# Reading the interface between a minibinder and a SAM-dependent methyltransferase

The target is a SAM-dependent methyltransferase, or possibly one domain of it. The binding site is a largely helical surface, with a hydrophobic patch bordered by charged side chains.

Target sequence: MTITYPDIKPWGRSFEDYVRMFSLTPADLKRKILGCGDGPASFNAELTECGGNIVSIDPVYSFSADQIRERIGETCDYVLDQTRKNQDKFVWQEIGSIAELERRRMSAMAKFLEDFPKGVVQKRYLAGELPSLPFGDGEFDLALCSHLLFLYTDNLSLDFHLRSMAELCRVAKEVRIFPLLDVNGNRSTYIDLLTDFLRAEKRDVMEVKVAYEFQKGGNTMLKIC

Starting binder, 63 residues: MSREELVFRLVRIAEELAEEGVDIDSLEVFLKIIRASRRDLDIGYELAKQGRYEEAVRYMERL

Structure prediction before any mutation:
Amino acid sequence: MTITYPDIKPWGRSFEDYVRMFSLTPADLKRKILGCGDGPASFNAELTECGGNIVSIDPVYSFSADQIRERIGETCDYVLDQTRKNQDKFVWQEIGSIAELERRRMSAMAKFLEDFPKGVVQKRYLAGELPSLPFGDGEFDLALCSHLLFLYTDNLSLDFHLRSMAELCRVAKEVRIFPLLDVNGNRSTYIDLLTDFLRAEKRDVMEVKVAYEFQKGGNTMLKIC
Amino acid sequence: MSREELVFRLVRIAEELAEEGVDIDSLEVFLKIIRASRRDLDIGYELAKQGRYEEAVRYMERL
């Protein structure tokens, strides 16, 4: 059964989460960045406050801030319930509790919602989705794809992943994907296939250990140049 | 047509056949398509252009 985009629930991560998930250095933060599938993450808002240059693209950005806030409210209890029922699949050392997880995610999403109307006017948030993006070749220095590719291996086809990866590599000089696990906490069966595909297209592909881990074993990003 | 596009199209056909219940070792077929020579991709795709989808995938599967 293939998941459709309406089945993907908005769940936003912070600037600090992005820095750790993607091993972002001060030099990286000065690059022109594409956030692909950022949803209600606060990374765009917080990076912009620091003078950064970022565009985020997600189909959810076709909705108003109020509509997105309502959808977050409709799905929050479900996401927290699933996390609570599967607590043993997560690392609680840094976050500590479901309550702290909720507080962190809601704080990030509140920052996103506050920024979103202004960000849309400033063209920092665009409605759109993989595998076809409205950008030119090499338009960005760095593309970041959080919790979309590989995570939904059971729901998004191999064709979708291949086309999406090719598209990210078209629009950005460097691509980083996090995590490499699917929703069940298993290494995505598409990682090795995508690695072979990218190397056949003469790309350098590396699995890089990162400082972020919430899903047990989910502490690695894919880096493509 | 680029090599990338040939891969995309043959992978999509294999996925659609698997969804329809055709007995395909999906991961093995995908690997065969991704690693195939340009010549083999052209052969598989020529079959697909003729509407011979299962034959195209079986050709790739046997590589």
């Amino acid at each position: 059964m293939t998941i459709t985009y309406p089945d993907i629930k908005p769940w936003g991560r912070s600037f600090e989460d992005y820095v750790r998930m993607f091993s972002l250095t001060p030099a990286d933060l000065k690059r022109k960045i594409l956030g692909c599938g950022d949803g209600p993450a606060s990374f765009n808002a917080e990076l912009t406050e620091c003078g950064g240059n970022i565009v985020s693209i997600d189909p959810v950005y076709s909705f108003s801030a109020d509509q997105i806030r309502e959808r977050i409210g409709e799905t929050c209890d479900y996401v927290l319930d699933q996390t609570r029922k599967n607590q043993d699949k997560f690392v609680w050392q840094e976050i500590g509790s479901i309550a702290e997880l909720e507080r962190r995610r809601m704080s990030a999403m509140a920052k996103f919602l506050e920024d979103f109307p202004k960000g849309v006017v400033q063209k920092r948030y665009l409605a759109g989705e993989l595998p076809s993006l409205p950008f030119g070749d090499g338009e960005f220095d760095l593309a970041l794809c959080s919790h979309l590719l590989f995570l939904y291996t059971d729901n998004l086809s191999l064709d979708f992943h291949l086309r999406s990866m090719a598209e990210l590599c078209r629009v950005a000089k460097e691509v980083r994907i996090f995590p490499l696990l699917d929703v069940n906490g298993n290494r995505s069966t598409y990682i090795d296939l995508l690695t072979d595909f990218l190397r056949a297209e003469k790309r350098d592909v590396m699995e890089v250990k990162v400082a972020y881990e919430f899903q047990k074993g989910g502490n690695t990003m894919l880096k493509i140049c | 047509m680029s090599r990338e596009e040939l891969v995309f199209r043959l992978v999509r056909i294999a996925e659609e056949l698997a969804e329809e219940g055709v007995d395909i070792d999906s991961l093995e077929v995908f690997l065969k398509i991704i690693r195939a020579s340009r010549r083999d991709l052209d052969i598989g795709y020529e079959l697909a252009k003729q509407g011979r989808y299962e034959e195209a995938v079986r050709y790739m599967e046997r590589l």

On the target, Leu158, Leu162, Ala166, Leu193 and Phe197 form the patch, and Asp159, Arg163, Asp196 and Glu201 supply the charges. The binder faces them with its first two helices.

All structures and binding changes here are computed, not measured at the bench. Each mutant is made from, and compared with, the working design, meaning the best so far.

## Phe8 to Pro

What happens when Phe8, in the binder's first helix, becomes proline?

Prediction: The mutant ranks far lower. Phe8 rests against the target's Leu162, Arg163, Ala166 and Phe197, and with proline no reliable binding arrangement emerges. Proline both removes the ring and tends to disrupt helices, so either effect could be responsible.

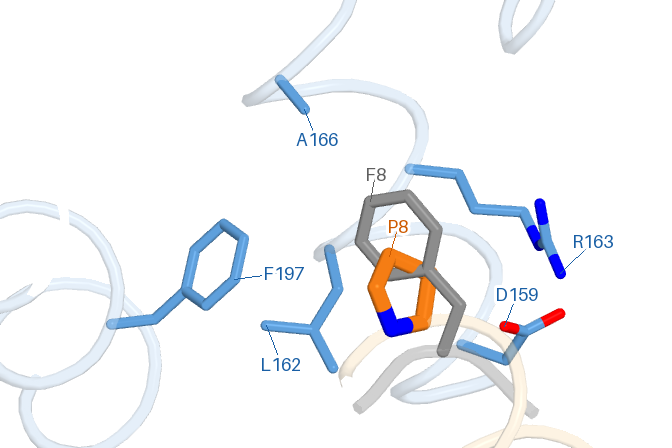
Phe8 (gray) to Pro (orange), overlaid on the earlier pose, with target Leu162, Arg163, Ala166 and Phe197 in blue. Dashes in these pictures mark polar contacts in a single prediction; only those that persist from model to model count as bonds in the text.

## Phe30 to Val

How does valine fare in place of Phe30, in the binder's second helix?

Prediction: It scores far below the working design. Phe30 touches target Leu158 and Leu193, and valine is probably too short to span them, although the mutant's placement is uncertain.

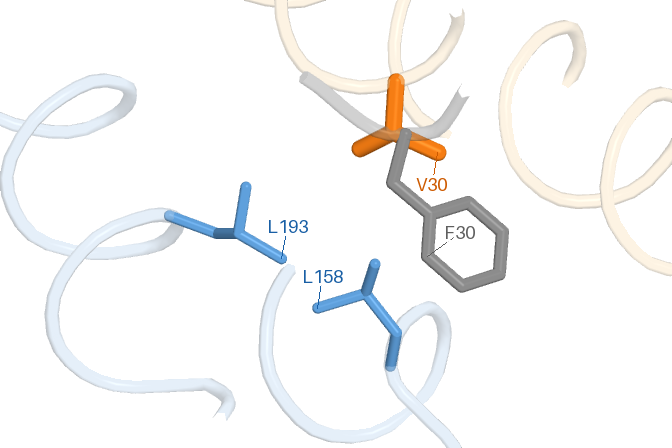
Phe30 to Val, beside target Leu158 and Leu193.

## Glu4 to Ala

What follows from changing Glu4, early in the first helix, to alanine?

Prediction: The modelled interaction gets much stronger. Glu4 lies against target Phe197 and Glu201, putting negative charges close together. Alanine keeps the Phe197 contact and suits a helix, and shedding the charge likely relieves repulsion. Ala4 joins the working design.

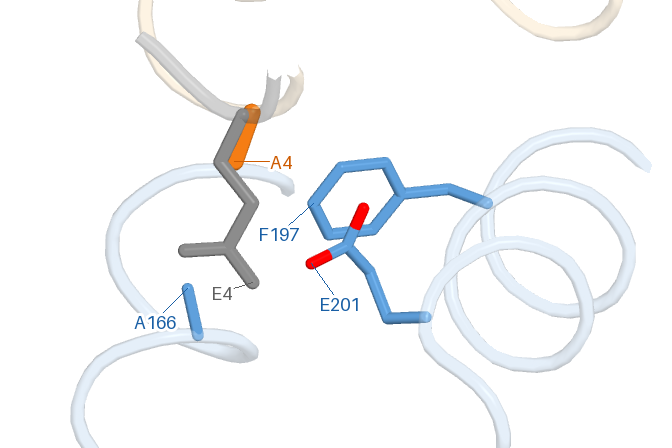
Glu4 to Ala, with target Ala166, Phe197 and Glu201.

## Ile34 to Leu

What if Ile34, in the second helix, becomes its isomer leucine?

Prediction: This mutation is predicted to be strongly deleterious. Ile34 nestles against target Leu193, Asp196 and Phe197, whereas the mutant cannot be placed confidently. Since size and hydrophobicity hardly change, the position of the side chain's branch may be what matters.

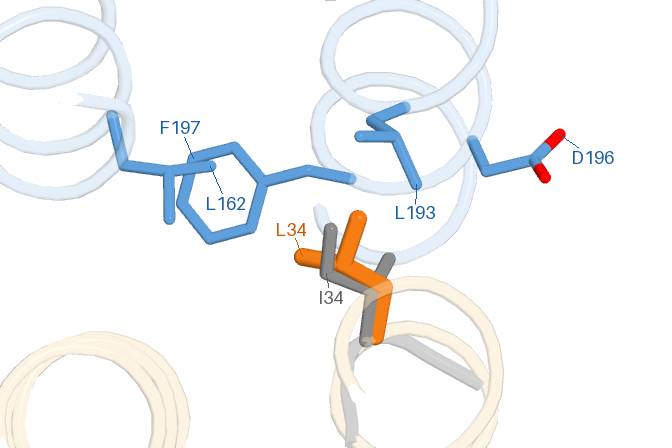
Ile34 to Leu, overlaid on the earlier pose, with target Leu193, Asp196 and Phe197.

## Glu5 to Leu

Where does leucine in place of the first helix's Glu5 rank?

Prediction: It ranks far lower. Glu5 forms a salt bridge with target Arg163, which an uncharged leucine cannot do. Losing that pairing is a plausible cause, but the mutant gives no dependable complex to inspect.

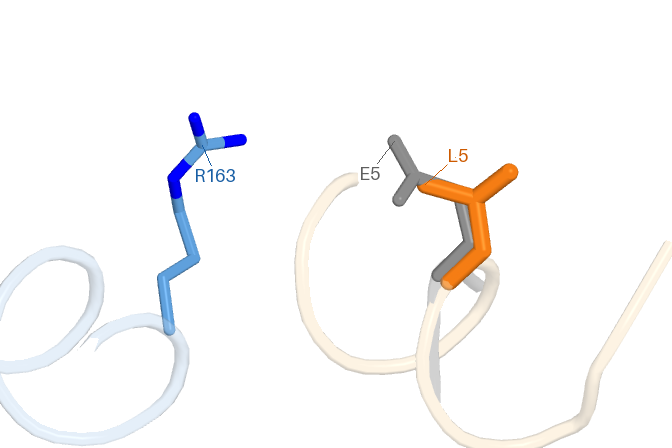
Glu5 to Leu, with target Arg163.

## Val7 to Trp

What does tryptophan do in place of Val7, in the first helix?

Prediction: It is predicted to diminish binding sharply. Val7 sits against target Phe197, and the mutant finds no convincing fit. A bulky indole may not have room where the compact valine lies.

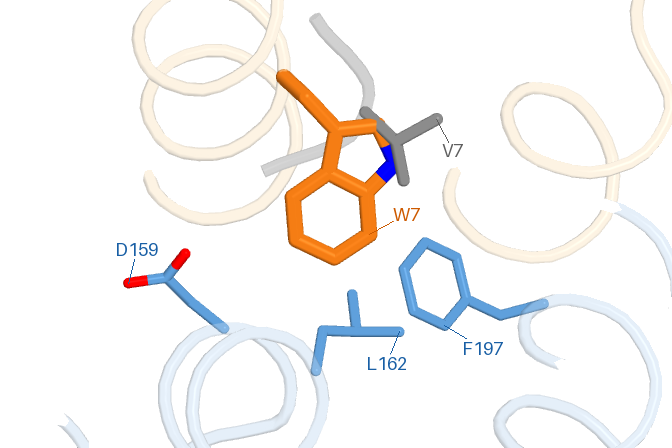
Val7 to Trp, overlaid on the earlier pose, with target Asp159, Leu162 and Phe197.

## Arg9 to Glu

What comes of reversing a charge in the first helix, Arg9 to Glu?

Prediction: The mutant ranks higher. Arg9 only grazes target Arg163, while Glu9 forms a salt bridge with it. Meanwhile, binder Glu5 loses its own bridge to Arg163, and binder Arg12 ends up near that same positive charge. The exchange appears favorable on balance, and Glu9 is carried forward with Ala4.

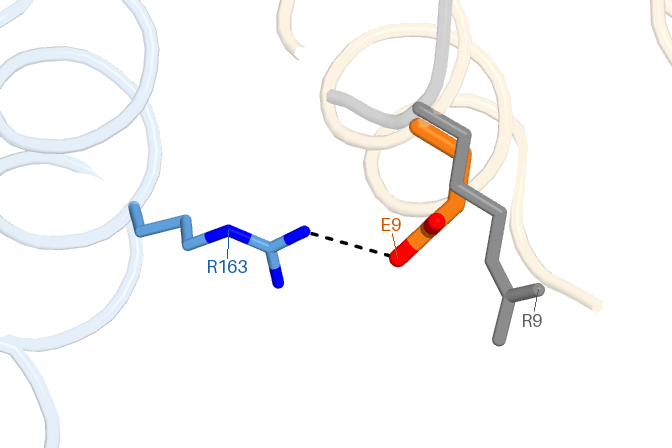
Arg9 to Glu, with target Arg163.

## Leu31 to Arg

How does the design respond when Leu31, in the second helix, becomes arginine?

Prediction: The mutation is predicted to boost binding. Leu31 leans on target Leu193, which Arg31 hardly reaches, so the contacts do not explain the gain. A positive charge might suit the region around target Asp196, but no new salt bridge appears. Arg31 enters the working design.

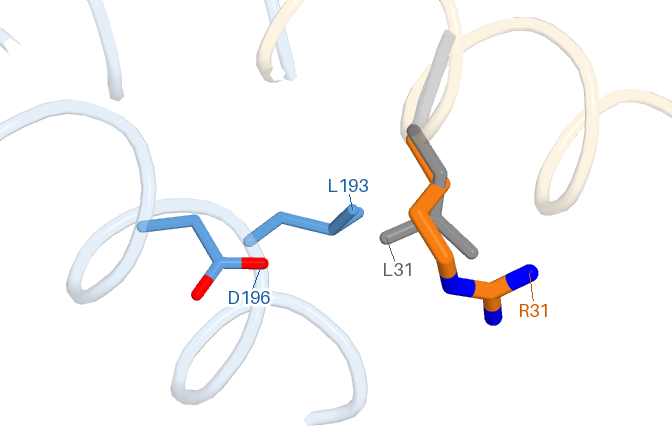
Leu31 to Arg, with target Leu193 and Asp196.

## Ile34 to Trp

What happens with tryptophan in place of the binder's Ile34?

Prediction: The modelled interaction gets much weaker. Isoleucine's fit against target Leu193, Asp196 and Phe197 gives way to an uncertain arrangement. Together with the leucine result, this suggests that the spot needs a particular shape as well as hydrophobicity.

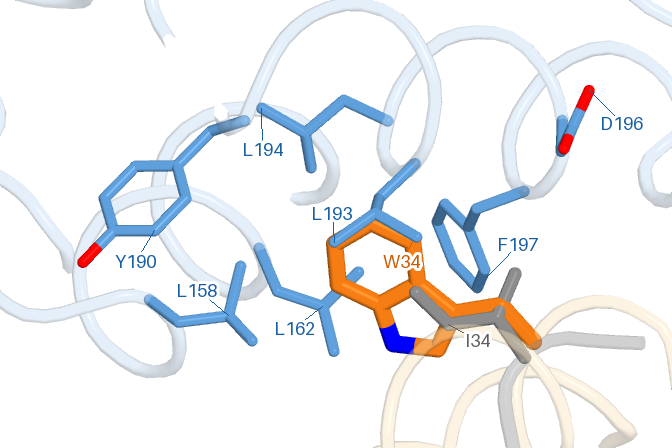
Ile34 to Trp, among target residues including Leu193, Asp196 and Phe197.

## Val7 to Trp, alongside Glu9 and Arg31

How does Val7 to Trp fare now that the binder carries Glu9 and Arg31?

Prediction: It again scores far below the working design. Valine's contact with target Phe197 has no trustworthy counterpart in the mutant. Changing charges elsewhere apparently does not make room for the indole.

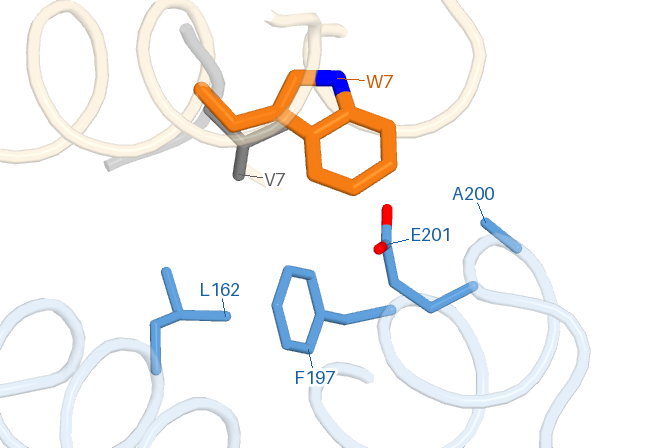
Val7 to Trp, with target Leu162, Phe197, Ala200 and Glu201.

## Phe8 to Leu

What if the binder's aromatic Phe8 becomes aliphatic leucine?

Prediction: The mutant ranks far lower. Leucine still touches target Leu162 and Arg163 but loses Ala166 and Phe197. Binder Glu15 gains packing against target Asp159 without making up the difference. The ring's reach across the patch seems important.

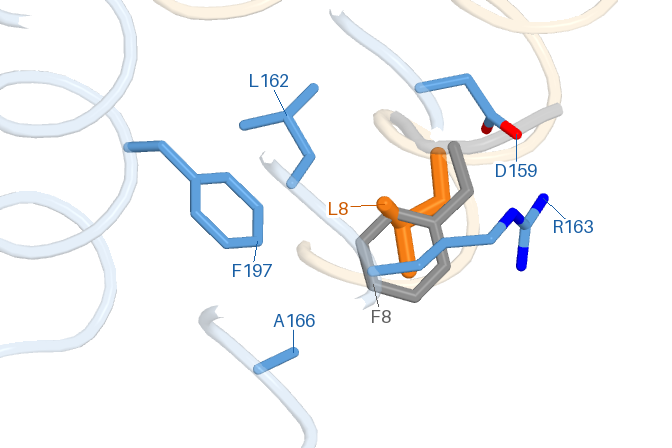
Phe8 to Leu, with target Leu162, Arg163, Ala166 and Phe197.

## Phe8 to Glu

And what does glutamate do in place of Phe8?

Prediction: Predicted binding diminishes greatly. Glu8 lies against target Arg163 and forms a salt bridge with it, but gives up Leu162, Ala166 and Phe197. A charge pair is apparently a poor trade for that hydrophobic coverage.

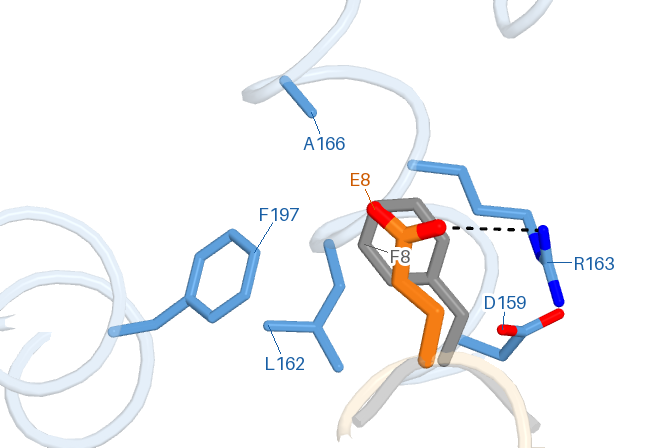
Phe8 to Glu, with target Leu162, Arg163, Ala166 and Phe197.

## Val7 to Ala

Where does alanine in place of the binder's Val7 rank?

Prediction: It scores far below the working design. Valine reaches target Phe197, while alanine makes no lasting contact with the target. With tryptophan also disfavored, the position seems to need an intermediate size.

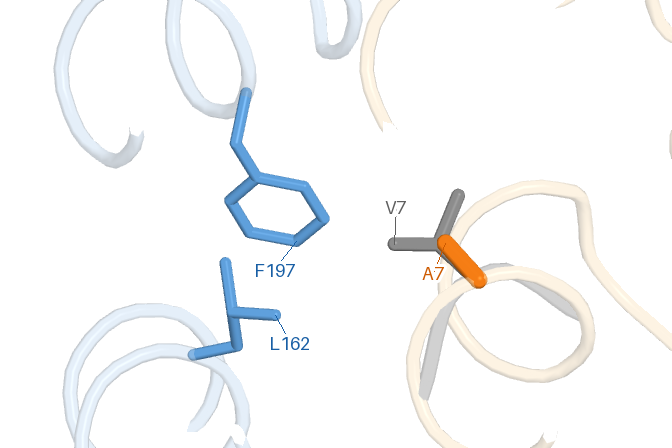
Val7 to Ala, with target Leu162 and Phe197.

## Val11 to Met

What follows when Val11, in the first helix, becomes methionine?

Prediction: The change is predicted to be highly deleterious. Val11 meets target Leu158, Asp159 and Leu162, and methionine keeps only Leu162. Nearby, binder Val7 loses target Phe197, binder Phe8 loses target Ala166, and binder Glu9 loses its bridge to target Arg163. The longer side chain may push the helix out of position.

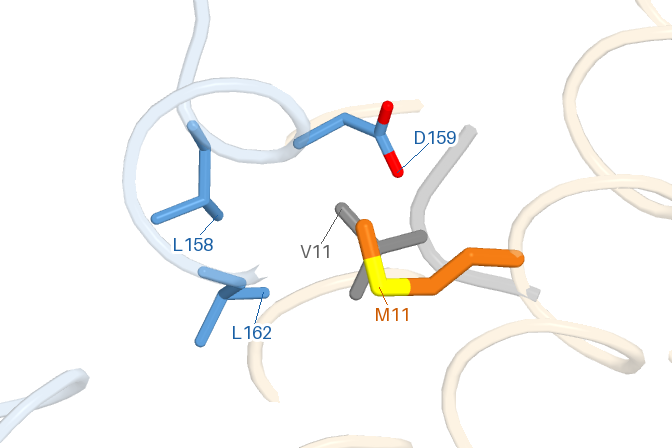
Val11 to Met, with target Leu158, Asp159 and Leu162.

## Arg3 to Pro

How does proline fare in place of Arg3, near the start of the first helix?

Prediction: The modelled interaction gets far weaker. Arg3 pairs with target Glu201 in the starting binder, but only brushes Ala200 and Glu201 in the working design. Proline holds no consistent contact, and binder Glu15 no longer sits near the like charge of target Asp159. These changes hardly explain so large a drop; an altered backbone or the lost positive charge may contribute.

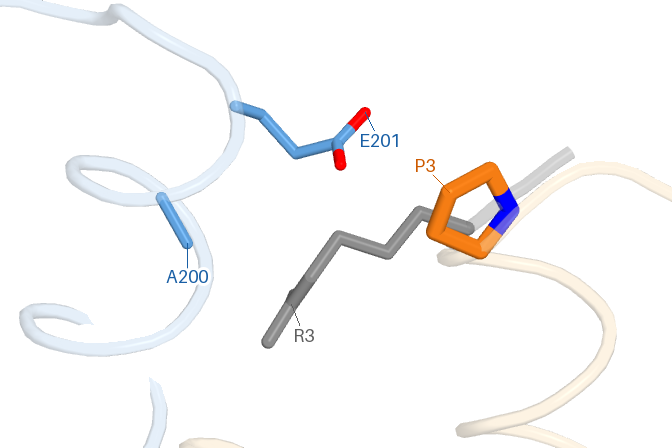
Arg3 to Pro, with target Ala200 and Glu201.

## The design with Glu4 to Ala, Arg9 to Glu and Leu31 to Arg

The best design of the series carries these three mutations. It ranks far above the start, and its interface is predicted with confidence.

Final sequence: MSRAELVFELVRIAEELAEEGVDIDSLEVFRKIIRASRRDLDIGYELAKQGRYEEAVRYMERL

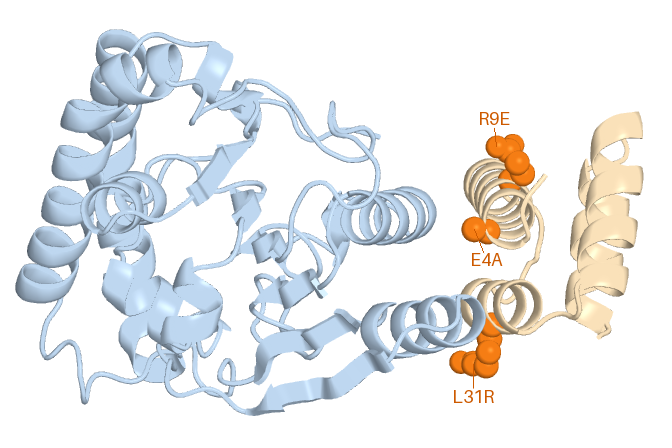
The final complex, with the target pale blue, the binder pale orange and the changed side chains as orange spheres.

## What does this target want from a binder?

The predictions favor a closely fitted hydrophobic center. On the binder, that means an aromatic Phe8 and Phe30, compact valines at 7 and 11, and isoleucine at 34. Together they cover the target's patch from Leu158 to Phe197.

Around that center, they favor a small, uncharged residue at binder position 4, an acidic partner for target Arg163 (Glu9 in the final design), and arginine over leucine at 31. Binder Glu15 hydrogen-bonds to the backbone of target Leu158 and Asp159, and binder Arg35 pairs with target Asp196, though neither is tested by mutation.

The predictions argue against resizing or reshaping the central side chains, trading Phe8 for a charge, placing glutamate at position 4 beside target Glu201, replacing Glu5 with leucine while it partners target Arg163, and putting proline at binder position 3 or 8.